# Design review: a helical minibinder against a DUF2190 family protein

The target was a DUF2190 family protein from Planctomycetota, possibly a single domain of it, and the binder was a 78-residue miniprotein.

Target sequence: MSNPIIAPIGATFVHEGVAIPIVTEAEIPAGNVVVLGKLVGVAKYGICPKSRGSITVAGVFNLVKDPTTNIPAGTILYWSKISHHVIKNAYEHSMIGIAVEDAPPSTLRVLVRLKQ

Starting design: DDEEEEFDRKWEKAYKKFQKKFEKKFGKENADIVFALLYSLLKKGLSKEEIIKIAEKYFPGFSKEQKKLLKEFIKEVQ

Predicted complex (target, then binder):
Amino acid sequence: MSNPIIAPIGATFVHEGVAIPIVTEAEIPAGNVVVLGKLVGVAKYGICPKSRGSITVAGVFNLVKDPTTNIPAGTILYWSKISHHVIKNAYEHSMIGIAVEDAPPSTLRVLVRLKQ
Amino acid sequence: DDEEEEFDRKWEKAYKKFQKKFEKKFGKENADIVFALLYSLLKKGLSKEEIIKIAEKYFPGFSKEQKKLLKEFIKEVQ
């Protein structure tokens, strides 16, 4: 008779990964974009200095864009830590998500679904 | 590459110096949008006059104080 196959445990479930816990040295105001290496999220609630809080890495957020740009729905978008707004150019910036609606040049913000 | 890094260094230095002044004169939300616009236009190498003209399309009715602050910031970055 065959022996049961026992595979090593490679991974265990922890949570859905919608929110990531962080500890911050400085205050992070509510609504701020937070970059952790290549992971980009939003602090839905402010985080006091030296405190544990969370950033969400899922959901749709209305983020600042350069009003002169046209961002069609489906455009892959990046966050610039230098200029603090959403841009279309990868240019070593962190991917933040995808535009879920057209954001024509007269608009000041773009709806972004955070990276899956 | 050296020119883009130099621009970003000048930008960040000016941003730190002017951020609170912009927030006071424009409000937090508008200041953020104005900075996003300024970054893009300054990086393209537009003149101060061109930048102000474009900014007025998106924010009609800048006060004299707001225009002065914009001109000071642009000069600091250029």

The starting design sat on the target with three helices. On helix 1, Asp8, Trp11 and Glu12 gathered around target Ile82, and Tyr15 lay against target His84. On helix 2, Glu29 formed a salt bridge with target Arg109, Ile33 and Leu37 covered the target's Val64, Pro67 and Leu108 patch, Ala36 and Tyr39 met target His85, and Ser40 hydrogen-bonded to target Asp66. Helix 3 placed Tyr58 against target Pro67, Thr68 and Ser106.

All structures were predicted, and each effect reflects a model's scoring of the interface, with nothing measured. Each round made swaps in the parent, the best binder so far.

## Around the target's Pro67 loop

Round 1 changed tyrosine 58 to tryptophan and scored below the parent. The larger ring kept target Pro67 and Ser106 and reached Pro105 and Leu108, but left Thr68. Tyrosine may simply fit this surface better, despite tryptophan's longer reach.

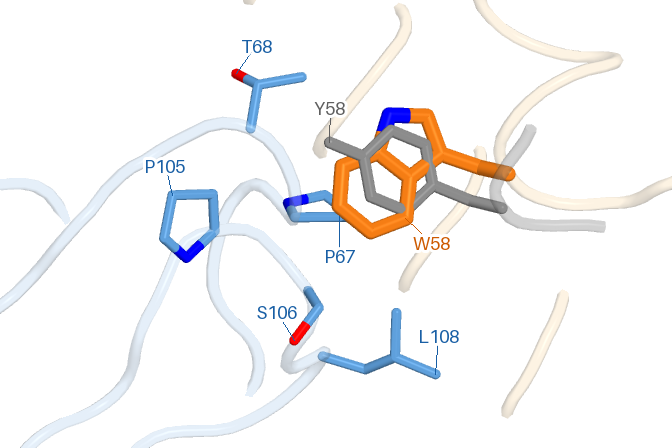
Tyrosine 58 to tryptophan, with the old side chain gray, the new one orange, and target Pro67, Thr68, Pro105, Ser106 and Leu108 blue. Here and below, any dashes link polar atoms that lie close in one sampled model; some don't hold up in repeat predictions, and the text doesn't count them.

Round 2, serine 40 to glutamine with lysine 43 to phenylalanine, was predicted to be deleterious. Gln40 still touched target Asp66 but lost the hydrogen bond, and position 43 made no lasting contact with either side chain. Glutamine may have been too long here, though the swaps were not separated.

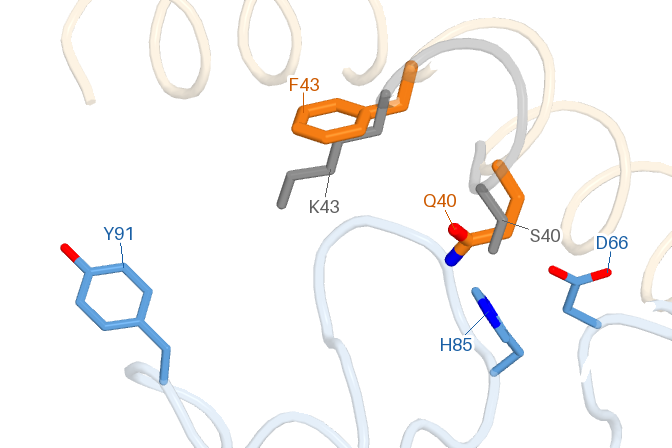
Serine 40 to glutamine and lysine 43 to phenylalanine, with target Asp66, His85 and Tyr91.

In round 3, isoleucine 33 to tyrosine improved predicted binding and was carried forward. Tyr33 kept target Val64 and Leu108, gave up Pro67, and both packed against and hydrogen-bonded to Arg109. A ring tipped with a hydroxyl plausibly suits a nonpolar patch with a charged edge. Elsewhere, binder Phe59 met target Leu108 and the binder's Asp1 backbone hydrogen-bonded to target Tyr91, while binder Glu29 stopped packing against Arg109 but kept its salt bridge.

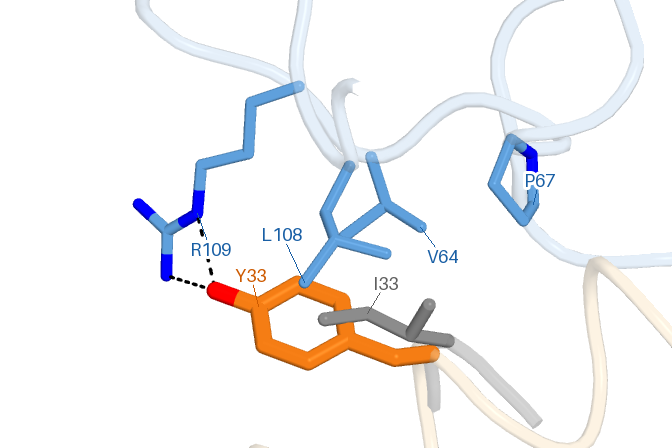
Isoleucine 33 to tyrosine, with target Val64, Pro67, Leu108 and Arg109.

## The target's Ile82 to His85 stretch

Tyrosine 15 to histidine, in round 4, was predicted to be neutral, and the parent stayed. The smaller ring only grazed target His84, suggesting that close packing there mattered little.

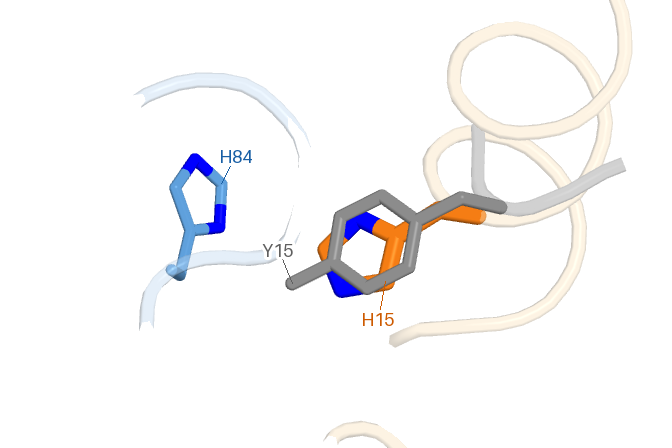
Tyrosine 15 to histidine, with target His84.

Round 5 paired alanine 36 to leucine with leucine 37 to valine and scored far below the parent. The original residues had rested on target His85 and Pro67, respectively. The variant could not be placed reliably, so its contacts are unknown; crowding at position 36 is one possible cause.

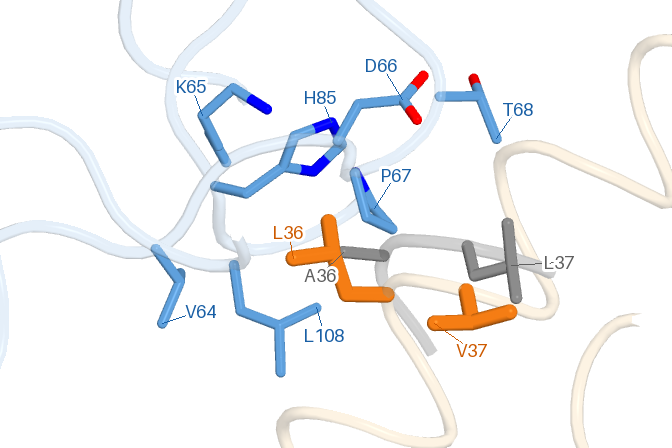
Alanine 36 to leucine and leucine 37 to valine, with target residues including Val64, Pro67 and His85.

In round 6, tryptophan 11 to leucine with tyrosine 39 to phenylalanine sharply reduced predicted binding. Leu11 still touched target Ile82 but, lacking the indole NH, could not hydrogen-bond to its backbone. Phe39 kept target Ser83 and traded His85 for Ile82. Binder Asp1 also lost its bond to target Tyr91, and binder Glu29 its salt bridge to target Arg109. Either swap could have contributed.

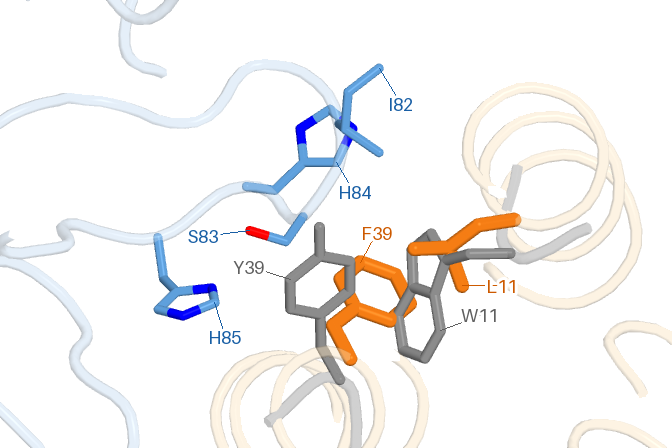
Tryptophan 11 to leucine and tyrosine 39 to phenylalanine, with target Ile82, Ser83, His84 and His85.

## The start of helix 1 and the target's Pro67 and Leu108 patch

Round 7 made two swaps, glutamate 4 to methionine and glutamate 5 to arginine, which together were predicted to stabilize the complex. Both entered the parent. Met4 lay against target Tyr91, as Glu4 had, while Arg5 formed a salt bridge with target Glu92 where Glu5 had had no regular partner. Charge complementarity is a likely reason, and methionine may also be a better neighbor for an aromatic ring.

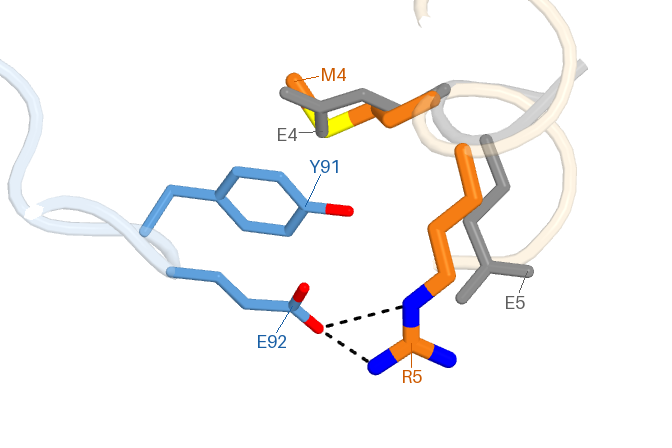
Glutamate 4 to methionine and glutamate 5 to arginine, with target Tyr91 and Glu92.

Leucine 37 to phenylalanine scored below the parent in round 8. The ring kept target Pro67 and added Thr68, and binder Phe59 also reached Pro67. These added contacts do not explain the decline.

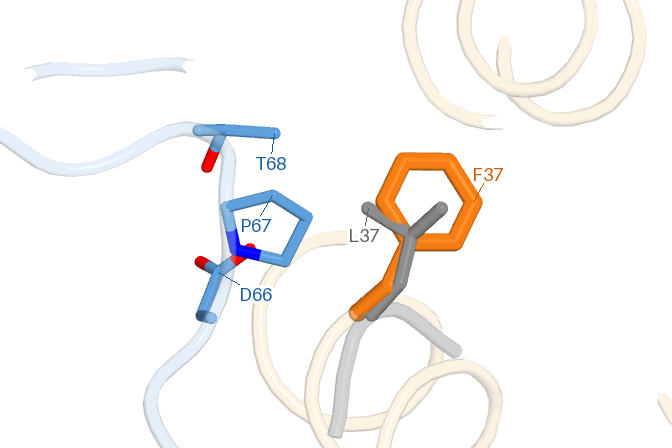
Leucine 37 to phenylalanine, with target Asp66, Pro67 and Thr68.

Round 9 combined arginine 5 to glutamate with tryptophan 11 to phenylalanine and was predicted to destabilize the complex. The salt bridge to target Glu92 and the hydrogen bond to the target's Ile82 backbone both disappeared. Phe11 touched target Ile82 and Ser83, and binder Tyr39 gained Ile82, but this packing apparently could not replace the polar interactions.

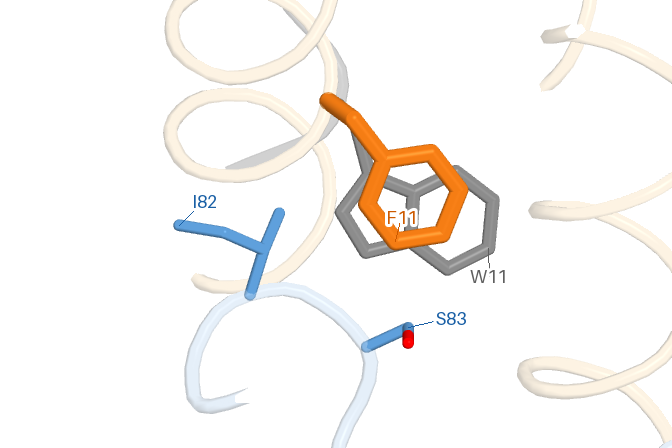
Tryptophan 11 to phenylalanine, with target Ile82 and Ser83.

In round 10, phenylalanine 59 to valine was predicted to be strongly deleterious. From a binder loop, Phe59 had reached target Leu108, and the shorter valine no longer held that contact. The ring may also have supported the binder's own fold.

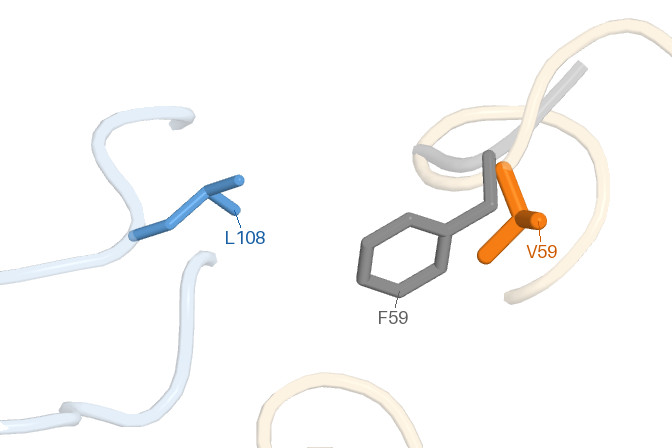
Phenylalanine 59 to valine, with target Leu108.

Round 11 tried asparagine 30 to leucine alongside leucine 37 to phenylalanine, and predicted binding was reduced. Position 30 had no consistent target contact before or after. Phe37 again met target Pro67 and Thr68, and binder Phe59 again reached Pro67, while binder Glu29 lost its salt bridge to target Arg109. Together with round 8, this suggests that leucine fitted position 37 better.

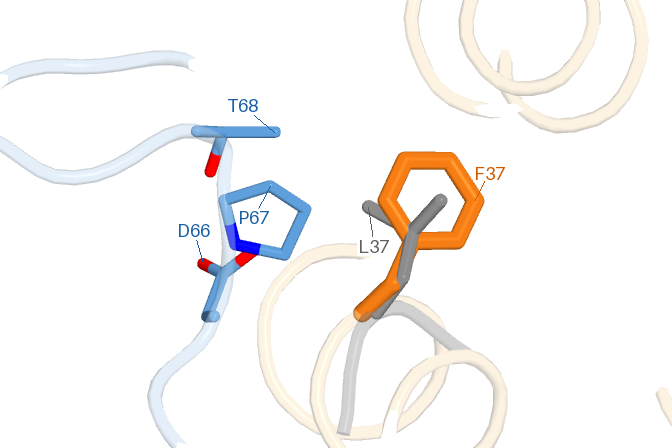
Leucine 37 to phenylalanine, with target Asp66, Pro67 and Thr68.

## Helices 1 and 3

Aspartate 8 to glutamate left predicted binding essentially unchanged in round 12 and was not kept. Both acids leaned on target Ile82, so the extra methylene seemed to matter little.

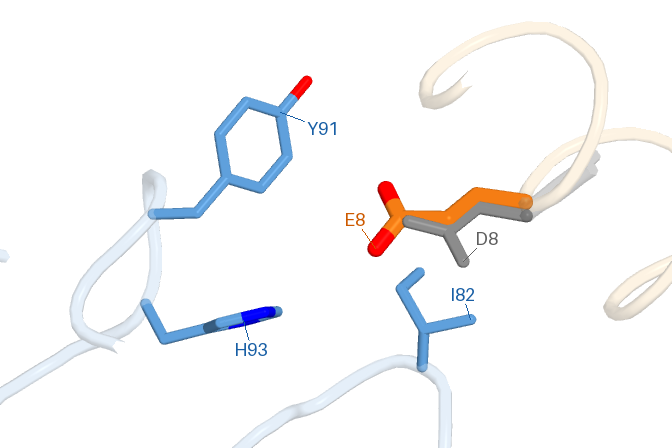
Aspartate 8 to glutamate, with target Ile82, Tyr91 and His93.

Round 13, tyrosine 15 to serine with tyrosine 58 to glutamine, scored far below the parent. Ser15 lost target His84. Gln58 kept target Pro67 and hydrogen-bonded to the Ser106 backbone, but no longer packed against Thr68 or Ser106. The tolerance of histidine at 15 hints that position 58 mattered more, although serine is a more drastic change than histidine.

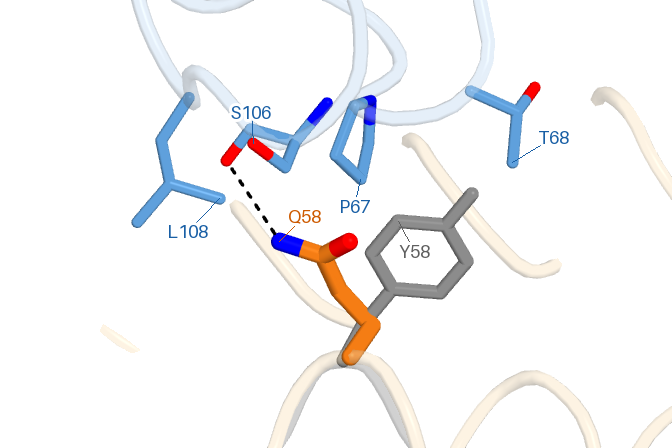
Tyrosine 58 to glutamine, with target Pro67, Thr68, Ser106 and Leu108.

In round 14, glutamate 12 to glutamine with tyrosine 58 to arginine greatly reduced predicted binding. No dependable arrangement of the complex emerged. In the parent, Glu12 only brushed target Ile82, so removing the ring from target Pro67, Thr68 and Ser106 is the likelier cause.

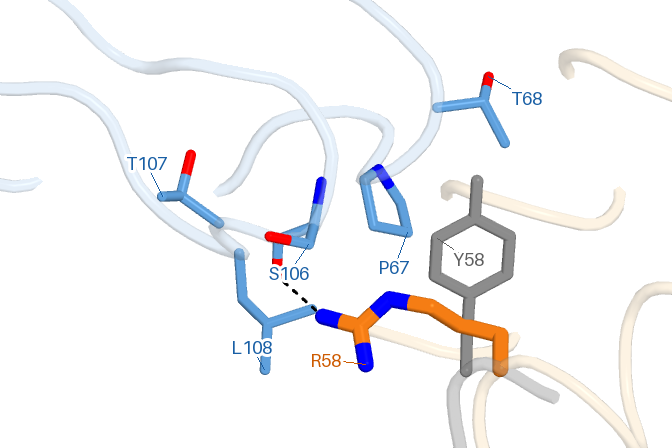
Tyrosine 58 to arginine, with target Pro67, Thr68, Ser106, Thr107 and Leu108.

## Helix 2 beside target His85 and Asp66

Round 15 joined arginine 5 to tyrosine with alanine 36 to glutamine and was predicted to destabilize the complex severely. The variant's placement was too uncertain to read contacts from. The swaps removed the charge that had paired with target Glu92 and added bulk where alanine had met target His85, and either could have hurt.

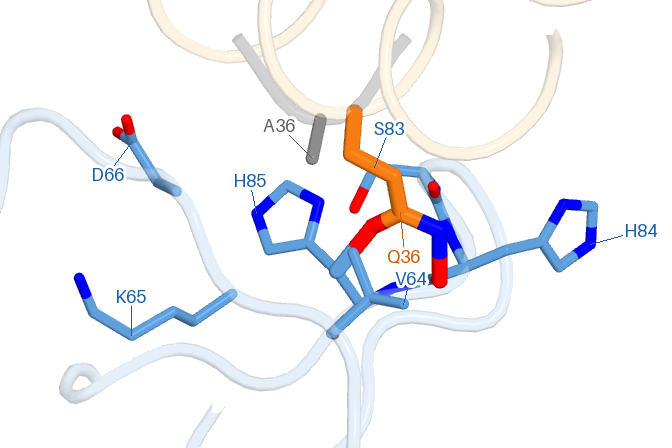
Alanine 36 to glutamine, with target residues including Val64, Asp66 and His85.

Glutamate 12 to valine with alanine 36 to tyrosine, in round 16, was predicted to be highly deleterious. Again the binder had no trustworthy position on the target. Leucine, glutamine and tyrosine at 36 had each accompanied a large decline, suggesting little room beside target His85, though none was tested alone.

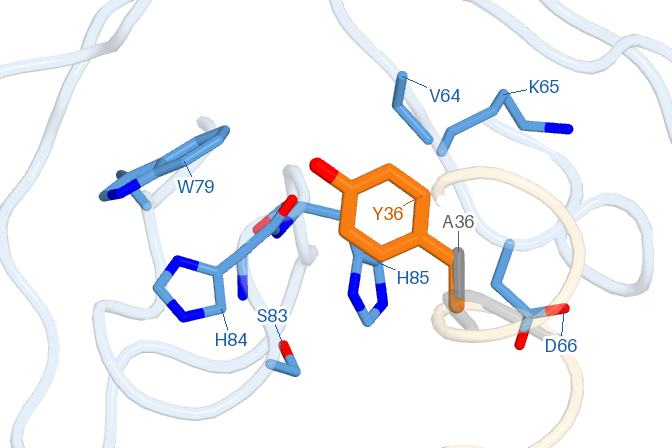
Alanine 36 to tyrosine, laid onto the earlier design's pose, with target residues including Val64, Trp79 and His85.

Round 17, phenylalanine 18 to leucine with serine 40 to glycine, was predicted to be beneficial, and both swaps were kept. Position 18 in helix 1 had no persistent target contact either way. Gly40 gave up the hydrogen bond to target Asp66 and scarcely reached it, so the contacts do not explain the gain. A smaller residue may have let helix 2 settle better, consistent with round 2, or Leu18 may have altered the binder's internal packing.

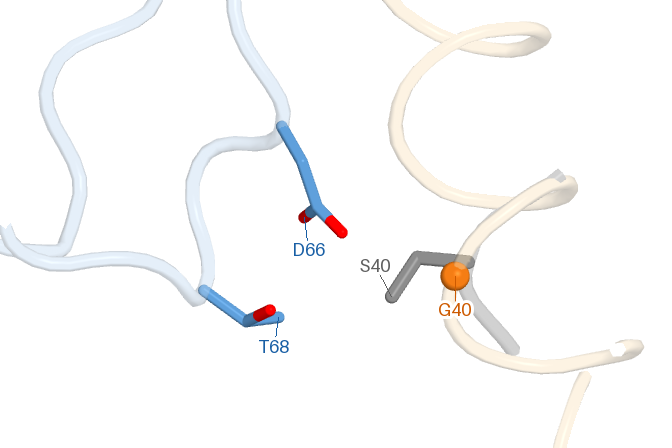
Serine 40 to glycine, with target Asp66 and Thr68.

## The whole interface

Round 17 gave the best design, which scored far above the start and had a confidently predicted interface. Its new residues were Met4, Arg5, Leu18, Tyr33 and Gly40.

Final design: DDEMREFDRKWEKAYKKLQKKFEKKFGKENADYVFALLYGLLKKGLSKEEIIKIAEKYFPGFSKEQKKLLKEFIKEVQ

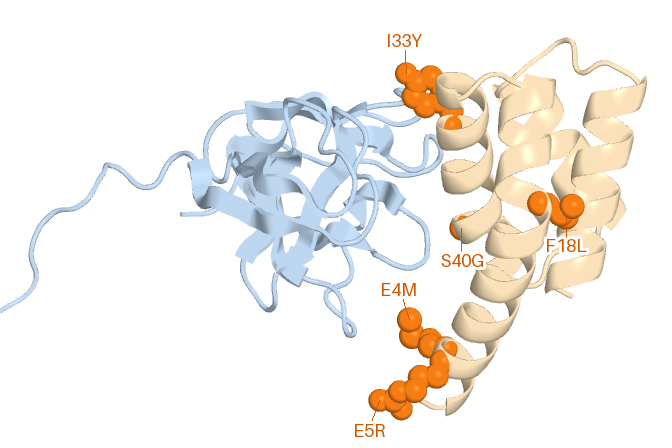
The final complex, with the target pale blue, the binder pale orange, and side chains that differ from the start as orange spheres.

The predictions favor a binder that covers the target's Val64, Pro67 and Leu108 patch with well-fitted side chains: tyrosine at 33, which also hydrogen-bonds to target Arg109, leucine at 37, tyrosine at 58 and phenylalanine at 59. Along the target's Ile82 to His85 stretch, they favor tryptophan at 11 as a hydrogen-bond donor, a small residue at 36 and tyrosine at 39. They also favor methionine at 4 beside target Tyr91, a positive charge at 5 facing target Glu92, and glycine at 40 together with leucine at 18. The preferences outside the patch rest on paired swaps and are less certain.

The predictions argue against bulk at binder position 36, phenylalanine at 37, tryptophan at 58, and losing the ring at 58 or 59. Positions 8 and 15 tolerated conservative swaps. Extra contacts alone were a poor guide, since larger rings at 37 and 58 touched more of the target yet reduced predicted binding.